# Nanobody substitutions at the surface of a hemerythrin-like protein

The target was a hemerythrin-like domain-containing protein from Streptosporangiales.

Target sequence: MTDGQRLVAWGDELVKLHDGFRRDLAALRESRLEAADLRTHCLAFCDALHLHHEGEDGALFPHLGTEHPELAAALARLRAEHQVVARLMNEIRTCLAAGDGVRAELDRLATELEAHLDYEEEQLVPILNRMRTLPEGV

Starting nanobody, numbered sequentially along the chain and not by an antibody scheme: QVQLVESGGALVQPGGSLRLSCAASGFFLSYGESRWYRQAPGKEREWVAGMNQLFFRTSYEDSVKGRFTISRDDARNTVYLQMNSLKPEDTAVYYCNVKIRRDYWGQGTQVTVSS

Structure prediction before any mutation:
Amino acid sequence: MTDGQRLVAWGDELVKLHDGFRRDLAALRESRLEAADLRTHCLAFCDALHLHHEGEDGALFPHLGTEHPELAAALARLRAEHQVVARLMNEIRTCLAAGDGVRAELDRLATELEAHLDYEEEQLVPILNRMRTLPEGV
Amino acid sequence: QVQLVESGGALVQPGGSLRLSCAASGFFLSYGESRWYRQAPGKEREWVAGMNQLFFRTSYEDSVKGRFTISRDDARNTVYLQMNSLKPEDTAVYYCNVKIRRDYWGQGTQVTVSS
């Protein structure tokens, strides 16, 4: 457990992934893409964010709740925020299917997502950075 | 538009090395699970290596463990397969795959290991 094994700063890795979402959402909101290209990028973004939250809800958060009971309230809030984000993403998908613009929906998603990511990082990154291993599936 | 473009396939002698690249556009590779598959003539496509979405943890098919390494360069949005100690049975078309909720595939790059 000593010199032959290097700790990974898992919280820092989570921040890197989150920064990708921050950058992509900002780019979508400022985009001058044609409608078909915008649709493609928005759907890929929503799919990726959904996958990320599924991994957290299904594996990471249950593990953290077991190992760190003091996080119970934070994890419950994070799961509830995932549901809010999912509803906003469904609104975006509906607008795109109807051929409608999505600026207002992207702006609402950005407001909610940025607050959510900030809170998640404040609560989880210090703990993740001290963990030696993560559960299988994450 | 989403696009995956493989490169780096070549003819090499047994024992040789190659590095395959898969450049992605239209999303970050960290959005999904990155995978390499291969298909030899007359065989079904088989999984070779993967890197998961959340924390980039890697996994390998048993016959390539210790010889192949999957890695990613975020600045170039490119996933790699470093293939060492190549054997004739590694001869195949190699495909890049990224799975978010659906699969995205590249066109493939030919690797031939022959004396």

All structures and binding outcomes described here were predicted computationally, and none was measured.

## CDR2 and the contacts near target D47

The first mutant combined Q53->V and L54->F in CDR2 with R101->Y in CDR3. Binder Q53 had rested against target L51 and H52, and binder L54 against target L60 and V138. R101 had lain along target D47 and H50, forming a salt bridge with D47 but also approaching the like charge of target R93. Compared with the starting design, these substitutions produced weaker predicted binding. No reliable complex emerged, so the loss could not be traced to a particular contact, and the starting design was retained.

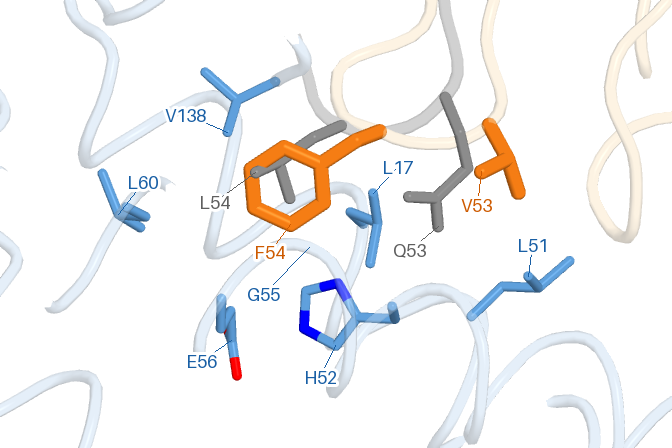
Binder L54->F and Q53->V near target L51, H52, L60 and V138, with old side chains in gray, new ones in orange and target residues in blue. Each close-up shows one of several predicted models, with close polar atoms joined by dashes; some don't hold up in repeat predictions, and the text doesn't count them.

The next mutant carried L54->A, R57->G and R102->I. Besides the nonpolar contacts of L54, this involved those of binder R57, which lay against target W10 and hydrogen-bonded to the backbone of L134 and P135 in the target's C-terminal loop. Binder R102 had no consistent partner. The combination was predicted to reduce affinity greatly and was discarded. Its placement on the target was uncertain, but trimming two contacting CDR2 side chains plausibly removed both packing surface and hydrogen bonds.

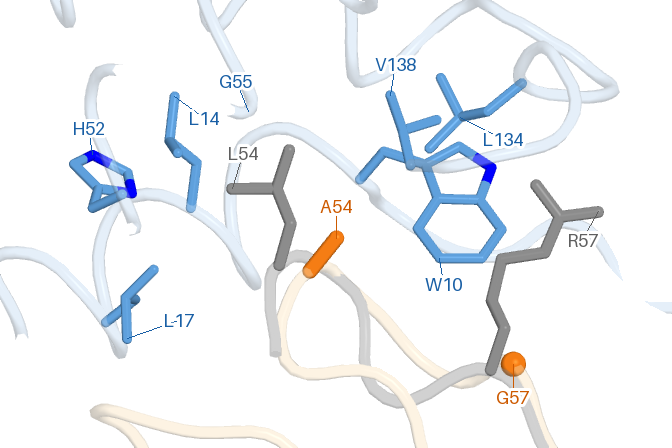
L54->A and R57->G overlaid on the earlier pose, near target W10, H52, L134 and V138.

F28->K in CDR1 was then paired with R101->S. Binder F28 had packed against target G20 and D24, while R101 had sat between the attraction of target D47 and the repulsion of R93. Following these substitutions, the target was predicted to be bound better than by the starting design, and this mutant became the best design so far. K28 formed a salt bridge with target D24, and S101 hydrogen-bonded to D47 without bringing a positive charge near R93. Binder Q53 and R57 also gained hydrogen bonds to the backbone of target A48 and V138, respectively. Better charge matching was a likely explanation, although the contribution of each substitution was not separated.

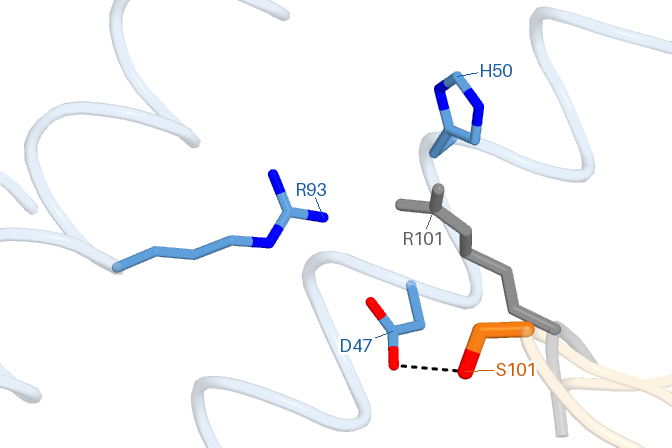
R101->S beside target D47, H50 and R93.

## CDR1 and the helical face around target D24

On this background, Y31->F in CDR1 was combined with N52->F in CDR2. Binder Y31 had hydrogen-bonded to target D24 and packed against D24, A44, F45 and A48, while binder N52 had hydrogen-bonded to the backbone of target V138. Relative to the best design so far, the pair produced much looser predicted binding and was not kept. No dependable pose was obtained. Phenylalanine side chains cannot donate conventional hydrogen bonds, so lost polar contacts were one possible cause and added bulk at position 52 another.

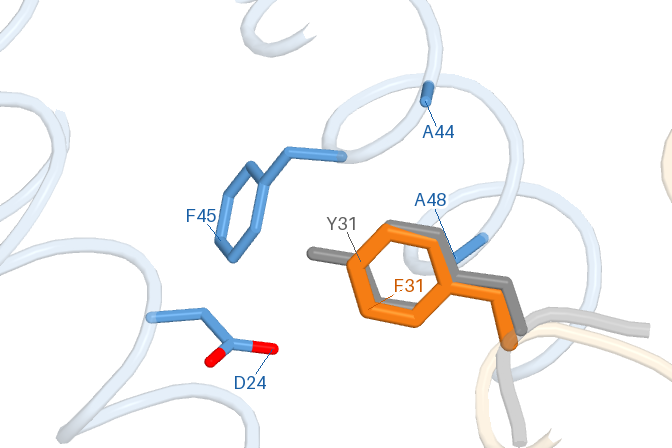
Y31->F among target D24, A44, F45 and A48.

Another mutant joined Y31->S, R57->M and S101->Y. The original residues had hydrogen-bonded, respectively, to target D24, to the backbone of target P135 and V138, and to target D47. In the modelled complex this set was strongly affinity-reducing, and it was dropped. The binder could not be positioned with confidence. Serine kept a hydroxyl at position 31 but probably lacked the reach and packing surface of tyrosine, while methionine lacked the hydrogen-bond donors of arginine.

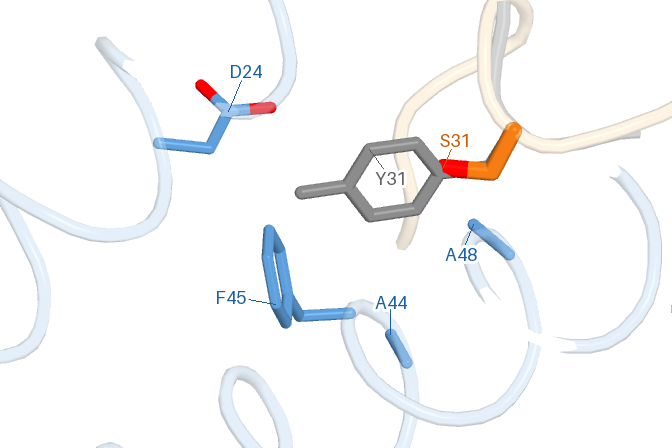
Y31->S overlaid on the earlier pose, with target D24, A44, F45 and A48.

G26->H and G32->E replaced two CDR1 glycines that had only grazed the target, at T40 and L51 respectively. After these substitutions, the target was expected to be bound far worse than by the best design so far, which stayed in place. No credible pose resulted, and such marginal original contacts did not explain the loss. A glutamate at position 32 may have been poorly accommodated near nonpolar target L51 and acidic D47, or either substitution may have disturbed the loop.

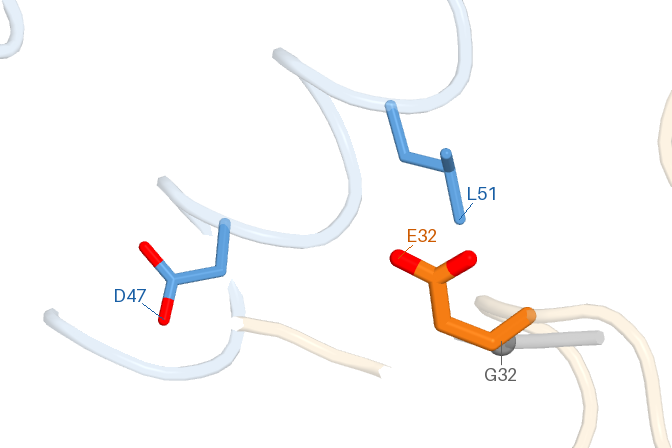
G32->E overlaid on the earlier pose, near target D47 and L51.

Y31->V was next combined with R57->F. Binder Y31 had engaged target D24 and the neighbouring helical surface, and R57 had spanned target W10 and the C-terminal backbone. Against the best design so far, the pair gave much weaker predicted binding and was set aside. The complex was again unresolved. Both replacements were purely nonpolar, which suggested that hydrophobic surface alone could not stand in for the hydrogen bonds of at least one of these residues.

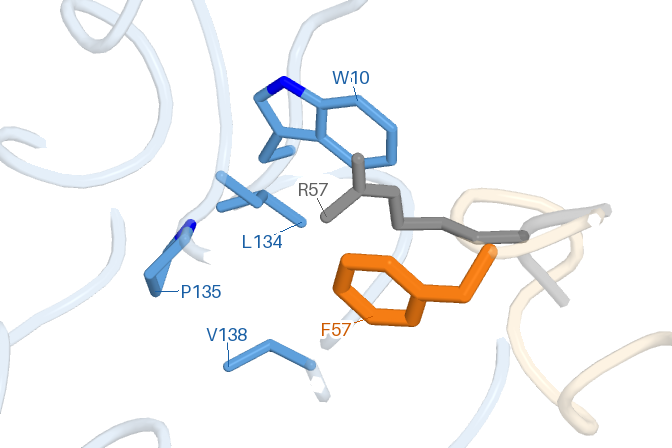
R57->F overlaid on the earlier pose, near target W10, L134, P135 and V138.

## The helix bearing target D47, L51 and E54

The following mutant carried G32->A in CDR1 with K99->R and I100->L in CDR3. Binder G32 and K99 had each brushed target L51, and I100 had packed against target D47. These changes were together predicted to enhance affinity, and all three were carried forward. R99 formed a salt bridge with target E54, and L100 packed against A48 as well as D47. A32 remained in marginal contact with L51, while binder Q53 lost its hydrogen bond to the A48 backbone. The longer reach of arginine and the different branching of leucine probably suited this helix, though neither was tested alone.

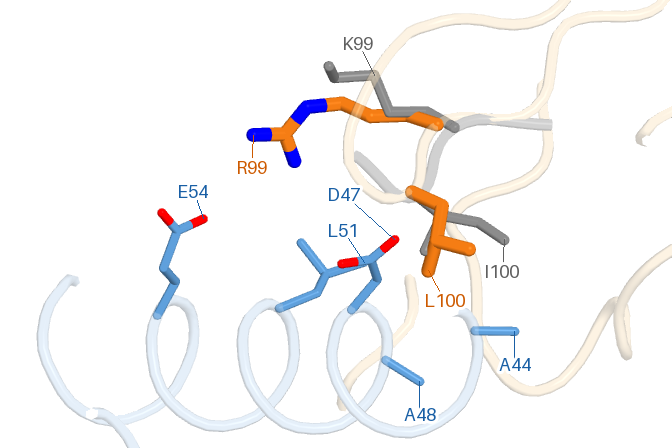
I100->L and K99->R along target D47, A48, L51 and E54.

S30->N, L100->M and S101->N were then introduced. Binder S30 had lain at the edge of target L17, L100 had covered D47 and A48, and S101 had hydrogen-bonded to D47. With these substitutions, the target was predicted to be bound worse than by the best design so far, and they were not adopted. Each new residue kept essentially the contacts of its predecessor. Elsewhere, however, the salt bridge from binder R99 to target E54 disappeared, as did the hydrogen bond from binder R57 to the V138 backbone. The cost may therefore have been indirect, arising from a small shift in how the loops sat.

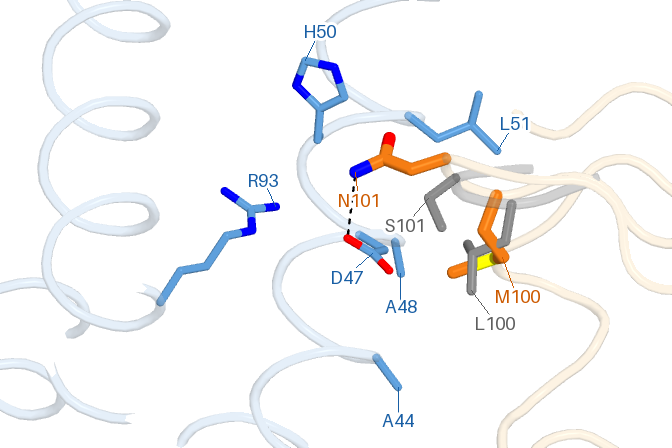
L100->M and S101->N near target D47, A48, H50 and R93.

The next mutant combined S30->R and E33->I in CDR1 with N52->S. Binder S30 and E33 had made only glancing contact with target L17 and L51, respectively, and N52 had bonded to the backbone of target V138. The set produced tighter predicted binding and became the best design so far. I33 packed against target L51, S52 kept the backbone bond while also packing against V138, and R30 skimmed K16, L17 and G20. Binder L54 exchanged target L60 for H52, G55 and V138. Binder Q53 lost its packing against H52, and R57 its bond to V138. Replacing a carboxylate with a hydrophobic side chain beside a leucine was a plausible source of the gain, but its effect was not isolated.

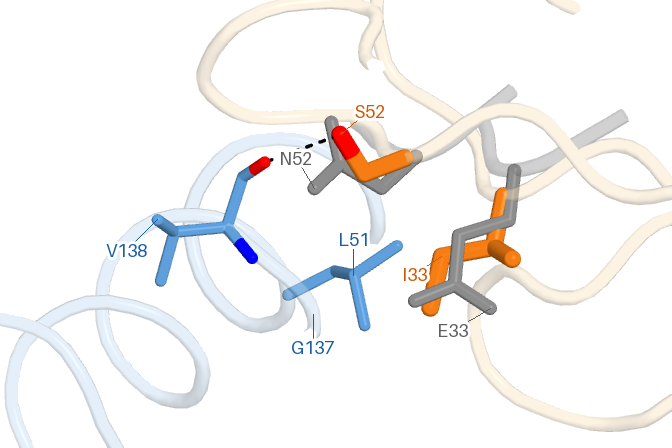
N52->S and E33->I beside target L51, G137 and V138.

## The patch around target W10 and its links to CDR1

R30->L was combined with F55->R and R57->K. Binder R30 had been peripheral, whereas F55 had occupied a largely hydrophobic patch of target W10, E13, L14, L60, L134 and V138. R57 had packed against W10 and L134 and bonded to the backbone of L134 and P135. This mutant was computed to be strongly affinity-reducing and was discarded. L30 packed against target L17 and R55 formed a salt bridge with E13, but the phenylalanine's packing was gone. K57 lay against P135 and E136 without the backbone bonds. Modest gains at binder Y31 and Q53 came with losses at S52 and L54. A surface salt bridge apparently could not replace the hydrophobic contacts, and positive charge alone did not reproduce the interactions of R57.

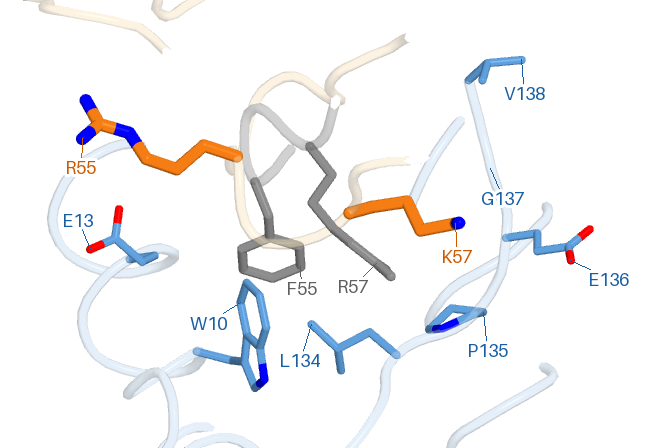
R57->K and F55->R near target W10, E13, L134, P135 and E136.

Y31->F was then paired with F55->W. In the best design so far, binder Y31 packed against target L17, F21, D24 and A48 and hydrogen-bonded to D24 and the backbone of G20 and F21, while F55 filled the W10 patch. Following these substitutions, the target was predicted to be bound far worse, and neither was kept. No trustworthy pose was found. Although both positions stayed aromatic, the missing hydroxyl, the larger indole ring or both may have spoiled the fit.

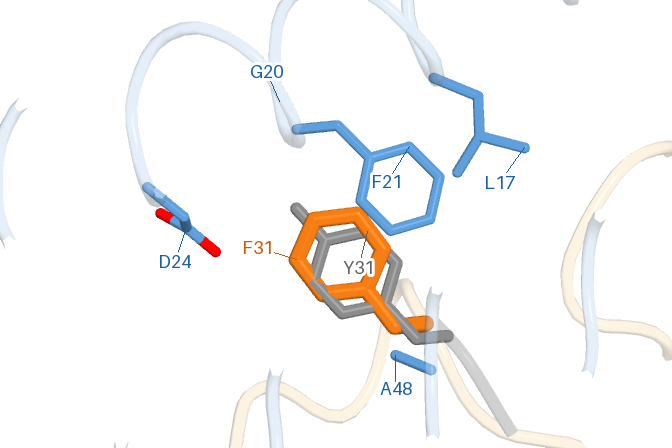
Y31->F among target L17, G20, F21, D24 and A48.

A related mutant carried G26->L, Y31->E and F55->W. Binder G26 had lightly contacted target T40 and A44, while Y31 and F55 had occupied their sites at target D24 and W10. Compared with the best design so far, it gave much looser predicted binding and was dropped. The binder's position was uncertain. Glutamate would have removed the ring and placed a negative charge near target D24, a probable penalty that could not be separated from the other changes.

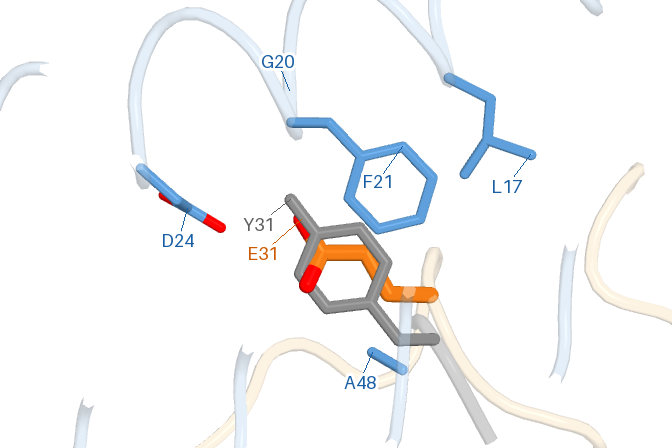
Y31->E near target L17, G20, F21, D24 and A48.

## Contacts at target T40, L51 and the C-terminal loop

G26->I was combined with S52->K. Binder G26 had sat at the margin of target T40 and A44, and S52 had packed against target V138 and bonded to its backbone. The pair was predicted to be about affinity-neutral, and the best design so far was retained. I26 packed against T40, while K52 kept contact with V138 but lost the hydrogen bond. Binder L54 moved from target H52 and G55 back to L60. Either these positions were tolerant or small gains and losses cancelled.

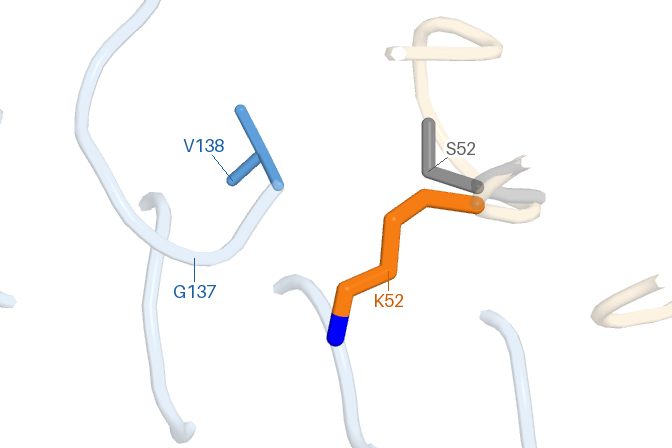
S52->K beside target G137 and V138.

Q53->A, R57->V and L100->I were also made together. Binder Q53 had packed against target L51 and bonded to its backbone, R57 had engaged target W10, L134 and P135, and L100 had covered target D47 and A48. After these substitutions, the target was expected to be bound far worse than by the best design so far, and they were rejected. No reliable complex was obtained. Because isoleucine at position 100 had been compatible with binding in earlier models, the shortened, nonpolar CDR2 side chains were the likelier cause.

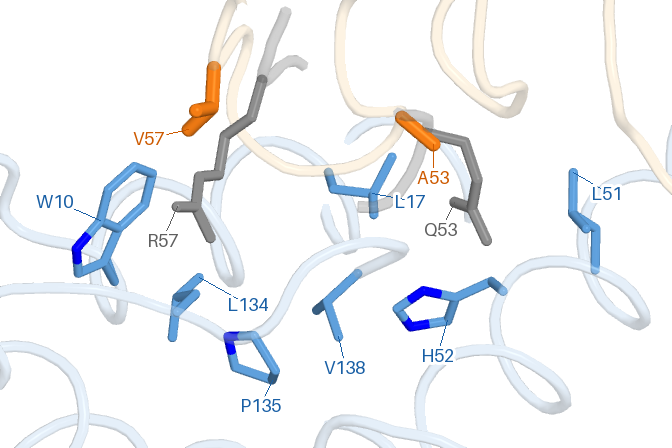
R57->V and Q53->A near target W10, L51, H52, L134 and P135.

## What the predictions favored

The best design overall carried F28->K, S30->R, G32->A, E33->I, N52->S, K99->R, I100->L and R101->S. It had a confidently modelled interface and was predicted to bind far better than the starting nanobody.

Final sequence: QVQLVESGGALVQPGGSLRLSCAASGFKLRYAISRWYRQAPGKEREWVAGMSQLFFRTSYEDSVKGRFTISRDDARNTVYLQMNSLKPEDTAVYYCNVRLSRDYWGQGTQVTVSS

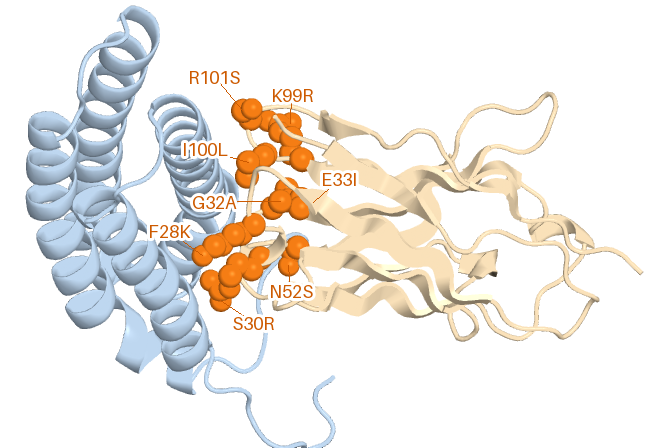
The whole final complex, with the target in pale blue, the binder in pale orange and side chains that differ from the start as orange spheres.

The predictions favored keeping binder Y31, F55 and R57. Tyrosine supplied both a ring for the helical face and a hydroxyl near target D24, phenylalanine fitted the hydrophobic W10 patch, and arginine combined packing with hydrogen bonds to the C-terminal backbone. Every mutant that replaced one of these was predicted to bind far worse, although each also carried other substitutions. Binder Q53 and L54 added contacts around target L51, H52 and V138, and no mutant that altered them improved the prediction.

Around this core, the models favored positive side chains at binder positions 28 and 99, facing target D24 and E54, and a small neutral hydrogen-bond donor at 101, where target D47 lay near R93. Aliphatic residues suited position 33, against target L51, and position 100, against D47 and A48. Serine served at 52 and alanine at 32, while positions 26 and 30 remained peripheral. The predictions argued against acidic residues near target D24, D47 or L51, against charge or extra bulk at binder position 55, and against giving up the hydrogen-bonding groups of Y31 and R57.